A phenylalanine close to the carboxyl terminus of the target gave this binding site its character. It sat in the loop after the last helix, with a leucine and a glutamate directly behind it, so that an exposed aromatic ring lay beside a negative charge. The target was a type II toxin-antitoxin system toxin of the PemK/MazF family, from candidate division KSB1 bacterium, and the sequence studied may represent one domain of it. Toxins of this family typically act as ribonucleases. The binder was a minibinder of 81 residues. All structures and all effects on binding described here were computed by a structure prediction model; none was measured at the bench.

The target sequence was: MKSLRIRRGEIYLAQLFEFPHEDETAVGKERPVLVVQNDEDNDNQHYPFVIVAPFSTKKLDRVYKQDVALKAGEGGLGSDSKILLGILRTILKSDLIRRLGKLNKQRLEEVNIKLFRELGFLER

The starting binder sequence was: NEKLSEEELLELFRKAAEAIANGKGTREVGKEIGELVANNPKAKRAFKKFFEKNKKNPKLQGFFTRVLTALLKYILRKRRQ

Structure prediction before any mutation:
């Protein structure tokens, strides 16, 4: 039984084995991720997966419309960063190493809106 | 739901959201709505309007999260298979 209690909107350090993004070339790197999966699935001990969005600290002057830019201190992160909502991944819950923090309600709402926009449910 | 008007679809979404908010909705409600809006252009347009109007309503966030998760699981699971 795993000691982590995973909640949507929390930020974890995670082992990511694939990260094909123009800003990042490293593979198998530990990286902050945002949990975007609903808590019913997070709480389901028989469901071993979690959907996450990775963070990047590179190219912060080039934030795509689907990205969410964060300032140092937000979510327990020490540096300015952006959430890469365009490259979601399904990983094992066991790939989450430790909790770094969480988004506040306003930021999580922004994430929700941008994810729905990426899925074609907003005009802007 | 096959011949529902936009107004009837909006009411369907409201009722599903209230069921989830009251603890009566199941995982299947979110999945069914997600599949409906993914596969039916009229339902997708109706859901866009519902979400735009209600995206900040705290009562409805459980519904939106379930629909969003169902859509993401479907898309991402296909990519990993």
């Amino acid at each position: 039984m795993k000691s982590l209690r995973i909640r949507r909107g929390e930020i974890y350090l995670a082992q990511l084995f694939e990260f094909p993004h123009e800003d990042e070339t490293a593979v198998g790197k530990e990286r902050p991720v945002l949990v975007v999966q609903n808590d019913e699935d997070n709480d389901n001990q028989h469901y071993p997966f979690v959907i996450v969005a990775p963070f990047s600290t590179k190219k912060l002057d080039r934030v795509y419309k689907q990205d969410v830019a964060l300032k140092a201190g937000e979510g327990g992160l020490g540096s300015d960063s952006k959430i890469l909502l365009g490259i979601l991944r399904t990983i094992l819950k066991s790939d989450l190493i430790r909790r770094l923090g969480k988004l506040n309600k306003q930021r999580l709402e922004e994430v929700n809106i941008k994810l729905f926009r990426e899925l074609g449910f907003l005009e802007r | 739901n096959e011949k529902l008007s936009e107004e009837e679809l909006l009411e369907l979404f409201r009722k599903a959201a209230e069921a989830i908010a009251n603890g009566k909705g199941t995982r299947e409600v979110g999945k069914e709505i997600g599949e409906l809006v993914a596969n039916n252009p009229k339902a997708k347009r109706a859901f866009k309007k519902f979400f735009e109007k209600n995206k900040k309503n705290p009562k409805l966030q459980g519904f939106f999260t379930r629909v969003l998760t169902a859509l993401l699981k479907y898309i991402l699971r296909k990519r990993r298979q």

The phenylalanine in question is the target's Phe121, followed by Leu122 and Glu123. In the starting model, the binder's Val37, Lys44, Phe47 and Leu71 rested against Phe121, while its Lys48 formed a salt bridge with Glu123. The binder's last helix ran across a second region, where Leu68 met the target's Leu115 and Phe116, and Lys73 and Arg77 lay near the target's Asp41 and Tyr47. Mutations were introduced into the best design available at each stage, here called the current lead, and were kept only if the prediction improved.

The first design carried tyrosine in place of Lys55 and alanine in place of Lys73. With these mutations, the binder was predicted to rank above the current lead, and it became the new lead. Lys55, in a loop of the binder, had touched the target's Ile113 while lying close to the like charge of Arg124; Tyr55 instead packed against Ile113 and Leu122. Lys73, on the last helix, had formed a salt bridge with Asp41 and lain against Tyr47 and Ile51, whereas Ala73 made only slight contact with the target. An aromatic ring probably suited the apolar patch better than a lysine did, but the two mutations were not separated. Elsewhere, the binder's Thr65 gained a hydrogen bond to the target's Asn112, and its Arg27 lost a salt bridge with Asp41.

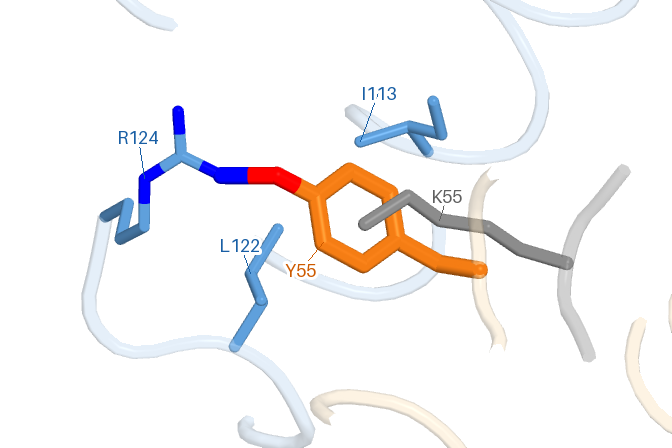
Tyrosine in place of Lys55 of the binder, with the old side chain in gray, the new one in orange and the target's Ile113, Leu122 and Arg124 in blue. Throughout, dashed lines are the polar contacts of just the one model drawn; only those that persist from model to model count as bonds in the text.

The next design placed aspartate at Arg77 and phenylalanine at Arg80, both on the last helix. The prediction for this pair was that binding went down, and the current lead was retained. Arg77 had formed a salt bridge with the target's Asp41 and a hydrogen bond to Tyr47; Asp77 made no lasting contact. Arg80 had only grazed the target's Phe49, and Phe80 did not touch the target steadily either. A negative charge placed near Asp41 would be expected to repel it, which may account for much of the loss.

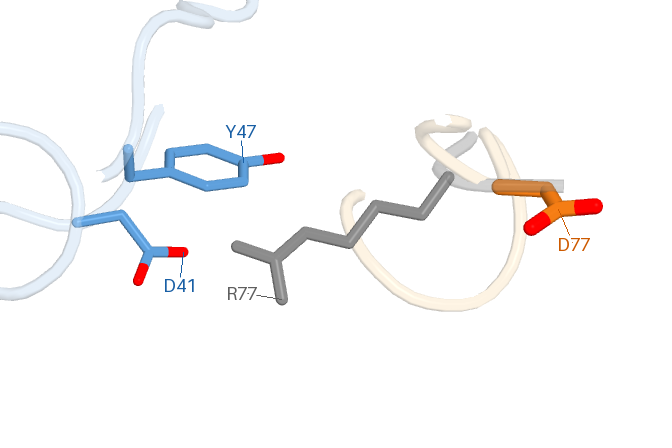
Aspartate in place of Arg77 of the binder, shown with the target's Asp41 and Tyr47.

Isoleucine in place of Lys48 was then tested alone. The predicted effect on target engagement was a large reduction relative to the current lead, and the mutation was discarded. Lys48, on the third helix, had packed against the target's Phe121 and Glu123 and formed a salt bridge with Glu123. With Ile48 the model no longer settled on a reliable arrangement of the two proteins, so no new contacts could be read. Isoleucine cannot supply the positive charge that had faced Glu123, a plausible reason for the failure.

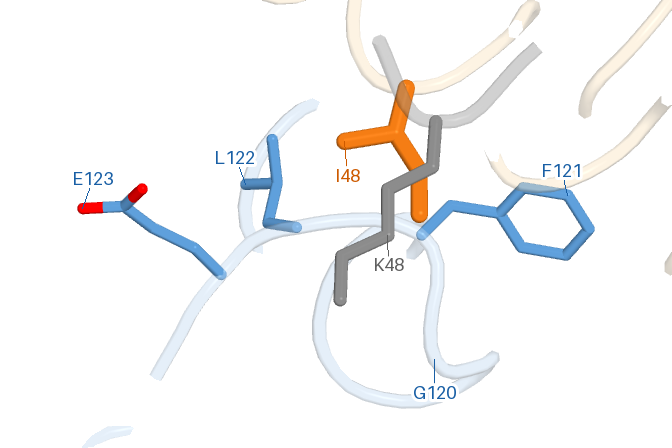
Isoleucine in place of Lys48 of the binder, shown with the target's Gly120, Phe121, Leu122 and Glu123.

A further design combined arginine in place of Lys48 with glutamine in place of Ala73. This variant was likely to bind the target far less avidly than the current lead, which therefore stood. Arginine preserved the positive charge opposite Glu123, yet the predicted complex was again too uncertain to interpret. Loss of charge at position 48 could not explain this result. Either arginine's different size and shape or the larger, polar Gln73, where alanine had only brushed Asp41 and Ile51, might have been responsible.

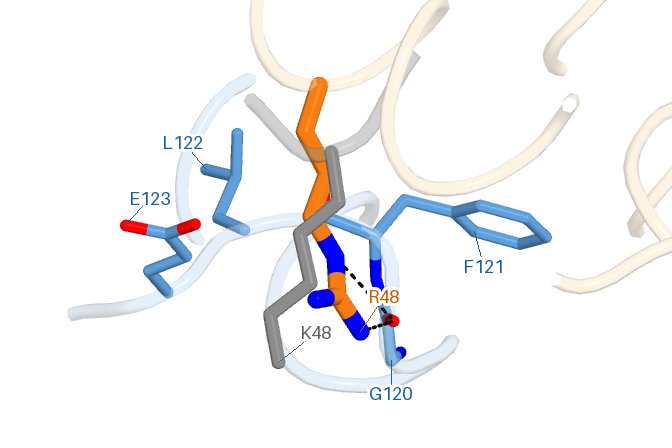
Arginine in place of Lys48 of the binder, shown with the target's Gly120, Phe121, Leu122 and Glu123.

Isoleucine in place of Glu52 was examined next, as a single mutation. The affinity it conferred was predicted to trail that of the current lead, and it was not kept. Glu52, on the third helix, had packed on the target's Leu122 despite lying near the like charge of Glu123. Removing that charge might have been expected to help, but Ile52 made only faint contact with Phe121 and Leu122, and the neighboring Lys48 lost its salt bridge with Glu123. The loss of that charge pairing probably outweighed any relief of repulsion.

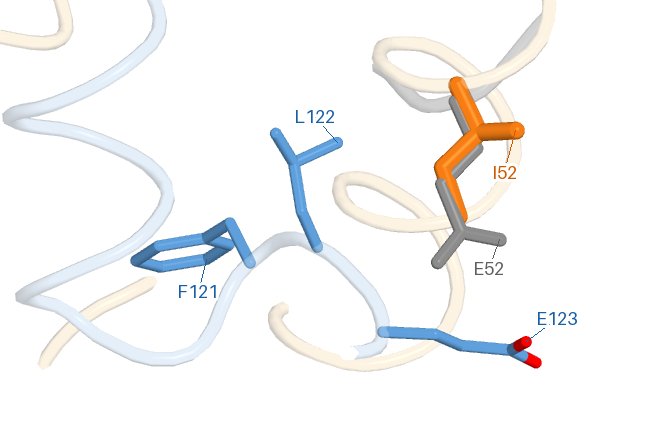
Isoleucine in place of Glu52 of the binder, shown with the target's Phe121, Leu122 and Glu123.

Two apolar exchanges followed together: leucine in place of Val37 and valine in place of Leu68. Once they were introduced, the interaction between binder and target was predicted to weaken severely, and the lead did not change. Val37, on the second helix, had rested on the target's Phe121, and Leu68, on the last helix, on Asn112, Leu115 and Phe116. No dependable complex was predicted for the variant. Both mutations kept the apolar character and altered only size and shape, which suggests that the fit was tight at one or both positions.

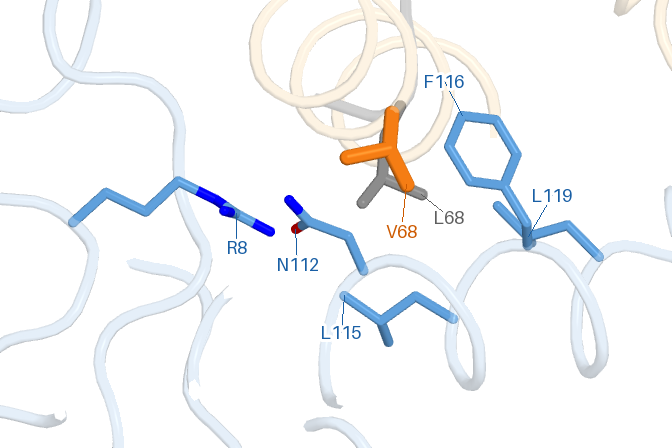
Valine in place of Leu68 of the binder, shown with the target's Arg8, Asn112, Leu115, Phe116 and Leu119.

Isoleucine in place of Glu52 was then tried again, now joined by arginine in place of Leu68. With this pair, the binder was predicted to rank far below the current lead, and neither mutation was adopted. The predicted complex was once more unreliable. Because Ile52 alone had given a smaller predicted loss, Arg68 probably added to the damage: it would bring a charged side chain to a place where leucine had met Leu115 and Phe116.

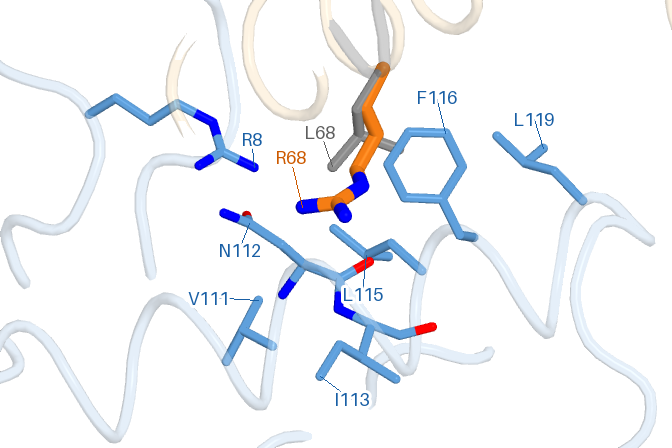
Arginine in place of Leu68 of the binder, laid onto the pose of the earlier design, with the target's Arg8, Val111, Asn112, Ile113, Leu115, Phe116 and Leu119.

The following design carried valine in place of Thr69 and serine in place of Leu76, both on the last helix. The prediction for this pair was that binding went up, and the design became the current lead. Val69 kept the contacts of Thr69 with the target's Arg8 and Asn38. Ser76 gave up the contact of Leu76 with Leu88, kept the one with Ile51 and gained a hydrogen bond to Thr90. That new polar contact may have contributed, although the effects of the two mutations could not be told apart.

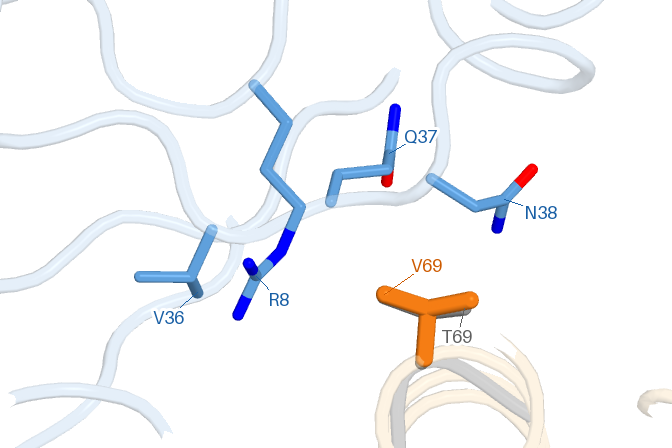
Valine in place of Thr69 of the binder, shown with the target's Arg8, Val36, Gln37 and Asn38.

Phenylalanine in place of Val69 was next combined with arginine in place of Lys78. The predicted effect on target engagement was a large reduction relative to the current lead, which was kept. Phe69 still lay against the target's Arg8 and Asn38, and neither Lys78 nor Arg78 reached the target steadily. The differences lay nearby: Thr65 lost its hydrogen bond to Asn112, and Leu72 its contact with Val36. The bulk of the phenylalanine ring may have disturbed these neighbors.

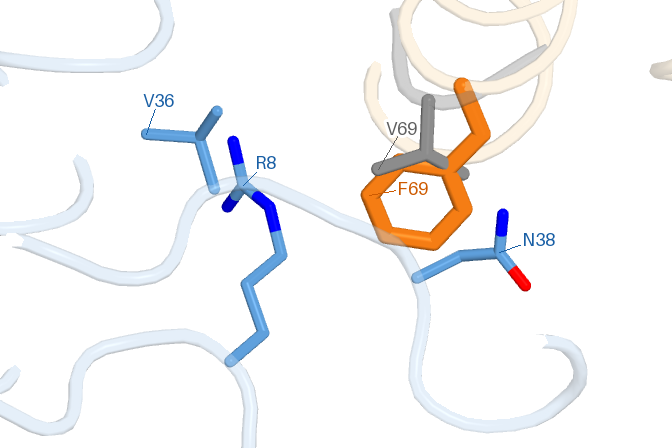
Phenylalanine in place of Val69 of the binder, shown with the target's Arg8, Val36 and Asn38.

Glutamine in place of Leu9, on the first helix, came next as a single mutation. The variant was likely to bind the target more avidly than the current lead, and it replaced that lead. Neither Leu9 nor Gln9 made steady contact with the target, so the interface offered no explanation for the predicted gain.

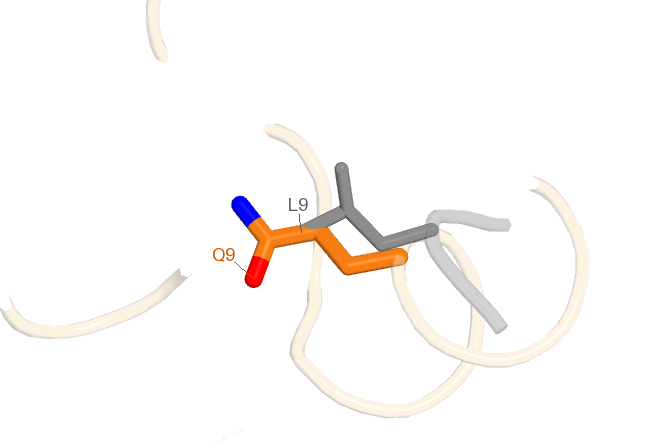
Glutamine in place of Leu9 of the binder, a position with no target residue close by.

Alanine in place of Gly34 and glutamine in place of Glu52 were then introduced together. The affinity they conferred was predicted to be about equal to that of the current lead, and they were not carried forward. Position 34, on the second helix, made no steady contact with either residue. Gln52 kept the packing on the target's Leu122 and removed the negative charge near Glu123, while the binder's Lys31 gained a salt bridge with the target's Glu40. These apparently favorable changes brought no predicted advantage, and the contacts did not show why.

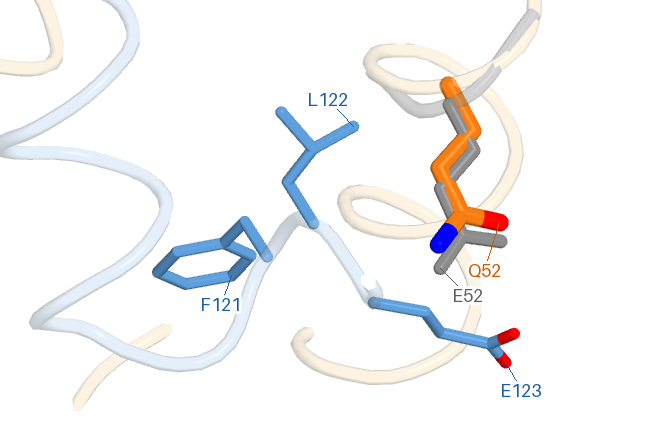
Glutamine in place of Glu52 of the binder, shown with the target's Phe121, Leu122 and Glu123.

Another design paired tyrosine in place of Phe51 with phenylalanine in place of Leu68. Once these were introduced, the interaction between binder and target was predicted to weaken severely, and the lead was unchanged. Phe51, on the third helix, had packed against the target's Phe116, Phe121 and Leu122, and Leu68 against Asn112, Leu115 and Phe116. No trustworthy arrangement emerged for the variant. Tyrosine would add a polar hydroxyl group to an apolar setting and Phe68 would add bulk; either might have been at fault.

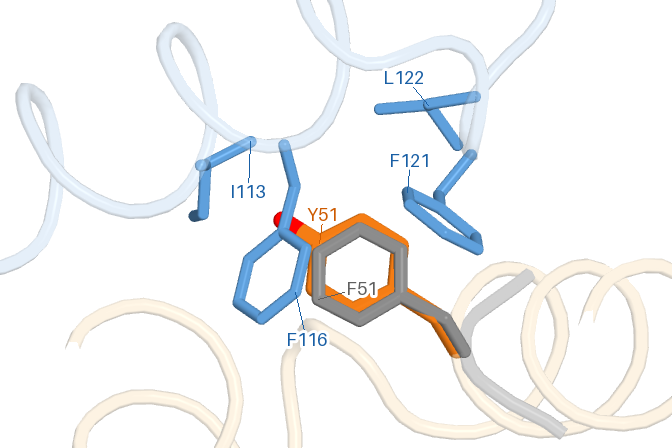
Tyrosine in place of Phe51 of the binder, laid onto the pose of the earlier design, with the target's Ile113, Phe116, Phe121 and Leu122.

Arginine in place of Lys44 and aspartate in place of Thr65 were tested as a pair. With them, the binder was predicted to rank far below the current lead, and both were rejected. On paper the contacts looked richer: Arg44 still packed on the target's Phe121, Asp65 kept the hydrogen bond to Asn112 and added a salt bridge with Arg8, and the binder's Arg27 paired with Glu40. Only the contact between the binder's Gln61 and the target's Glu109 disappeared. The contacts therefore did not account for so large a predicted loss.

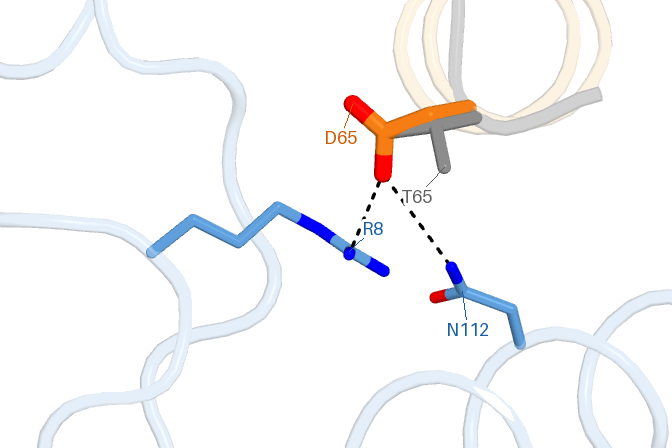
Aspartate in place of Thr65 of the binder, shown with the target's Arg8 and Asn112.

Proline in place of Val69 was the next mutation, made alone. The prediction was that binding went sharply down, and valine was retained. Pro69 touched the same target residues, Arg8 and Asn38, as Val69 had. The likely cause lay within the binder, since proline fits poorly inside a helix and may have distorted this one.

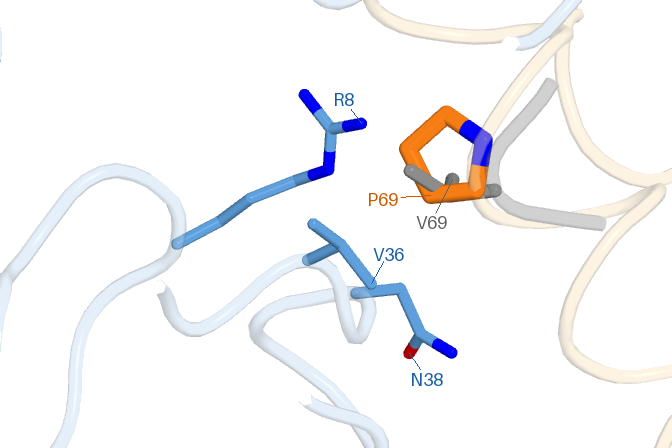
Proline in place of Val69 of the binder, shown with the target's Arg8, Val36 and Asn38.

Glutamate in place of Arg80 reversed the charge near the end of the last helix. The variant was likely to bind the target far less avidly than the current lead, which remained in place. Arg80 had by this stage come to pack on the target's Phe49, but Glu80 made only marginal contact with Thr90. Both the lost packing and the reversed charge could have contributed.

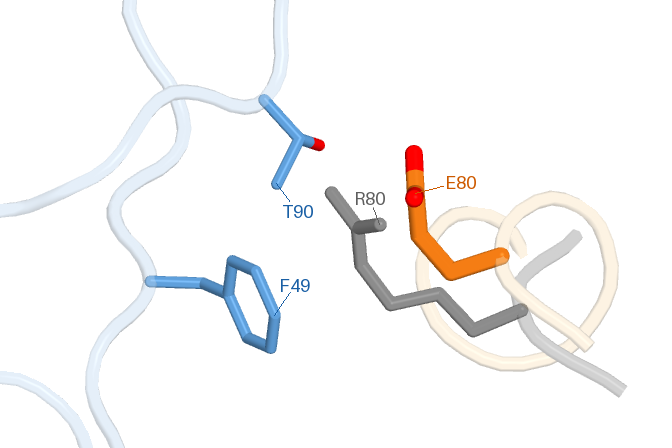
Glutamate in place of Arg80 of the binder, shown with the target's Phe49 and Thr90.

Leucine in place of Arg80 was tested at the same position. The affinity it conferred was predicted to trail that of the current lead, and arginine was kept. Leu80 still packed on the target's Phe49, so contact with that ring was evidently not sufficient. The positive charge of arginine may have mattered in its own right, although no partner for it was apparent.

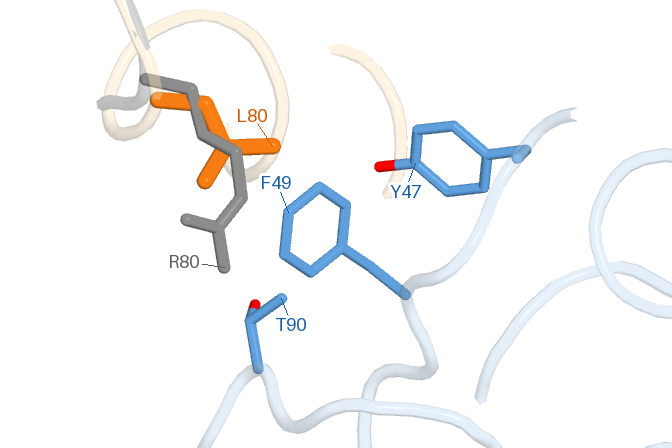
Leucine in place of Arg80 of the binder, shown with the target's Tyr47, Phe49 and Thr90.

The best design overall was thus the one that had arisen with Gln9, and it also carried Tyr55, Val69, Ala73 and Ser76. It was predicted to bind far better than the starting design, through an interface the model placed with confidence.

The sequence of the best design was: NEKLSEEEQLELFRKAAEAIANGKGTREVGKEIGELVANNPKAKRAFKKFFEKNYKNPKLQGFFTRVLVALLAYISRKRRQ

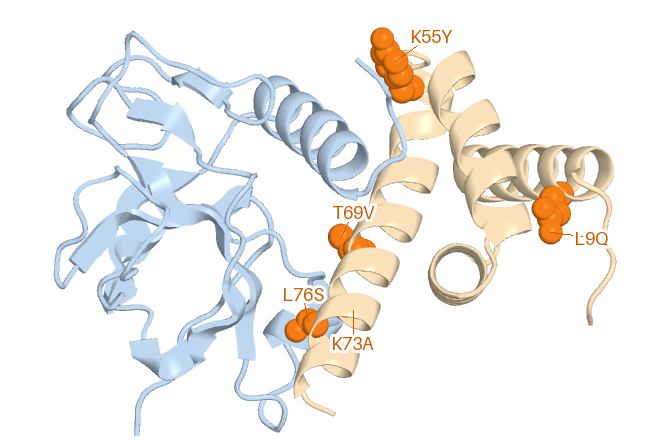
The whole complex of the best design, with the target in pale blue, the binder in pale orange and the side chains that differ from the starting design as orange spheres.

Taken together, the predictions favored a binder that met the target's Phe116, Phe121 and Leu122 with a closely fitted apolar surface. Phe47, Phe51, Leu68 and Leu71 carried much of it, with Val37 at its edge. Leu68 appeared the least tolerant, since valine, arginine and phenylalanine all accompanied large predicted losses, though always beside a second mutation. Tyrosine at position 55 appeared to suit the patch formed by Ile113 and Leu122.

Around this surface, charge had to be placed with care. Lysine was favored at position 48, opposite Glu123; isoleucine failed there alone, and arginine failed in company with Gln73. Position 52 accepted glutamate or glutamine but not isoleucine. On the last helix, arginine was favored at position 80 over glutamate and leucine, and Arg77 appeared useful opposite Asp41, although its replacement was tested only alongside a change at position 80.

The rest of that helix called for modest side chains: valine at position 69, where proline was harmful and phenylalanine probably so, and serine at position 76, within reach of Thr90. Threonine at position 65 was the safer choice beside Asn112, since an added salt bridge there did not rescue the prediction. The gain from Gln9 was a reminder that positions away from the interface can also matter. For this target, the predictions advised against disturbing the apolar core, placing negative charge near Asp41, and judging a mutation by its number of contacts alone.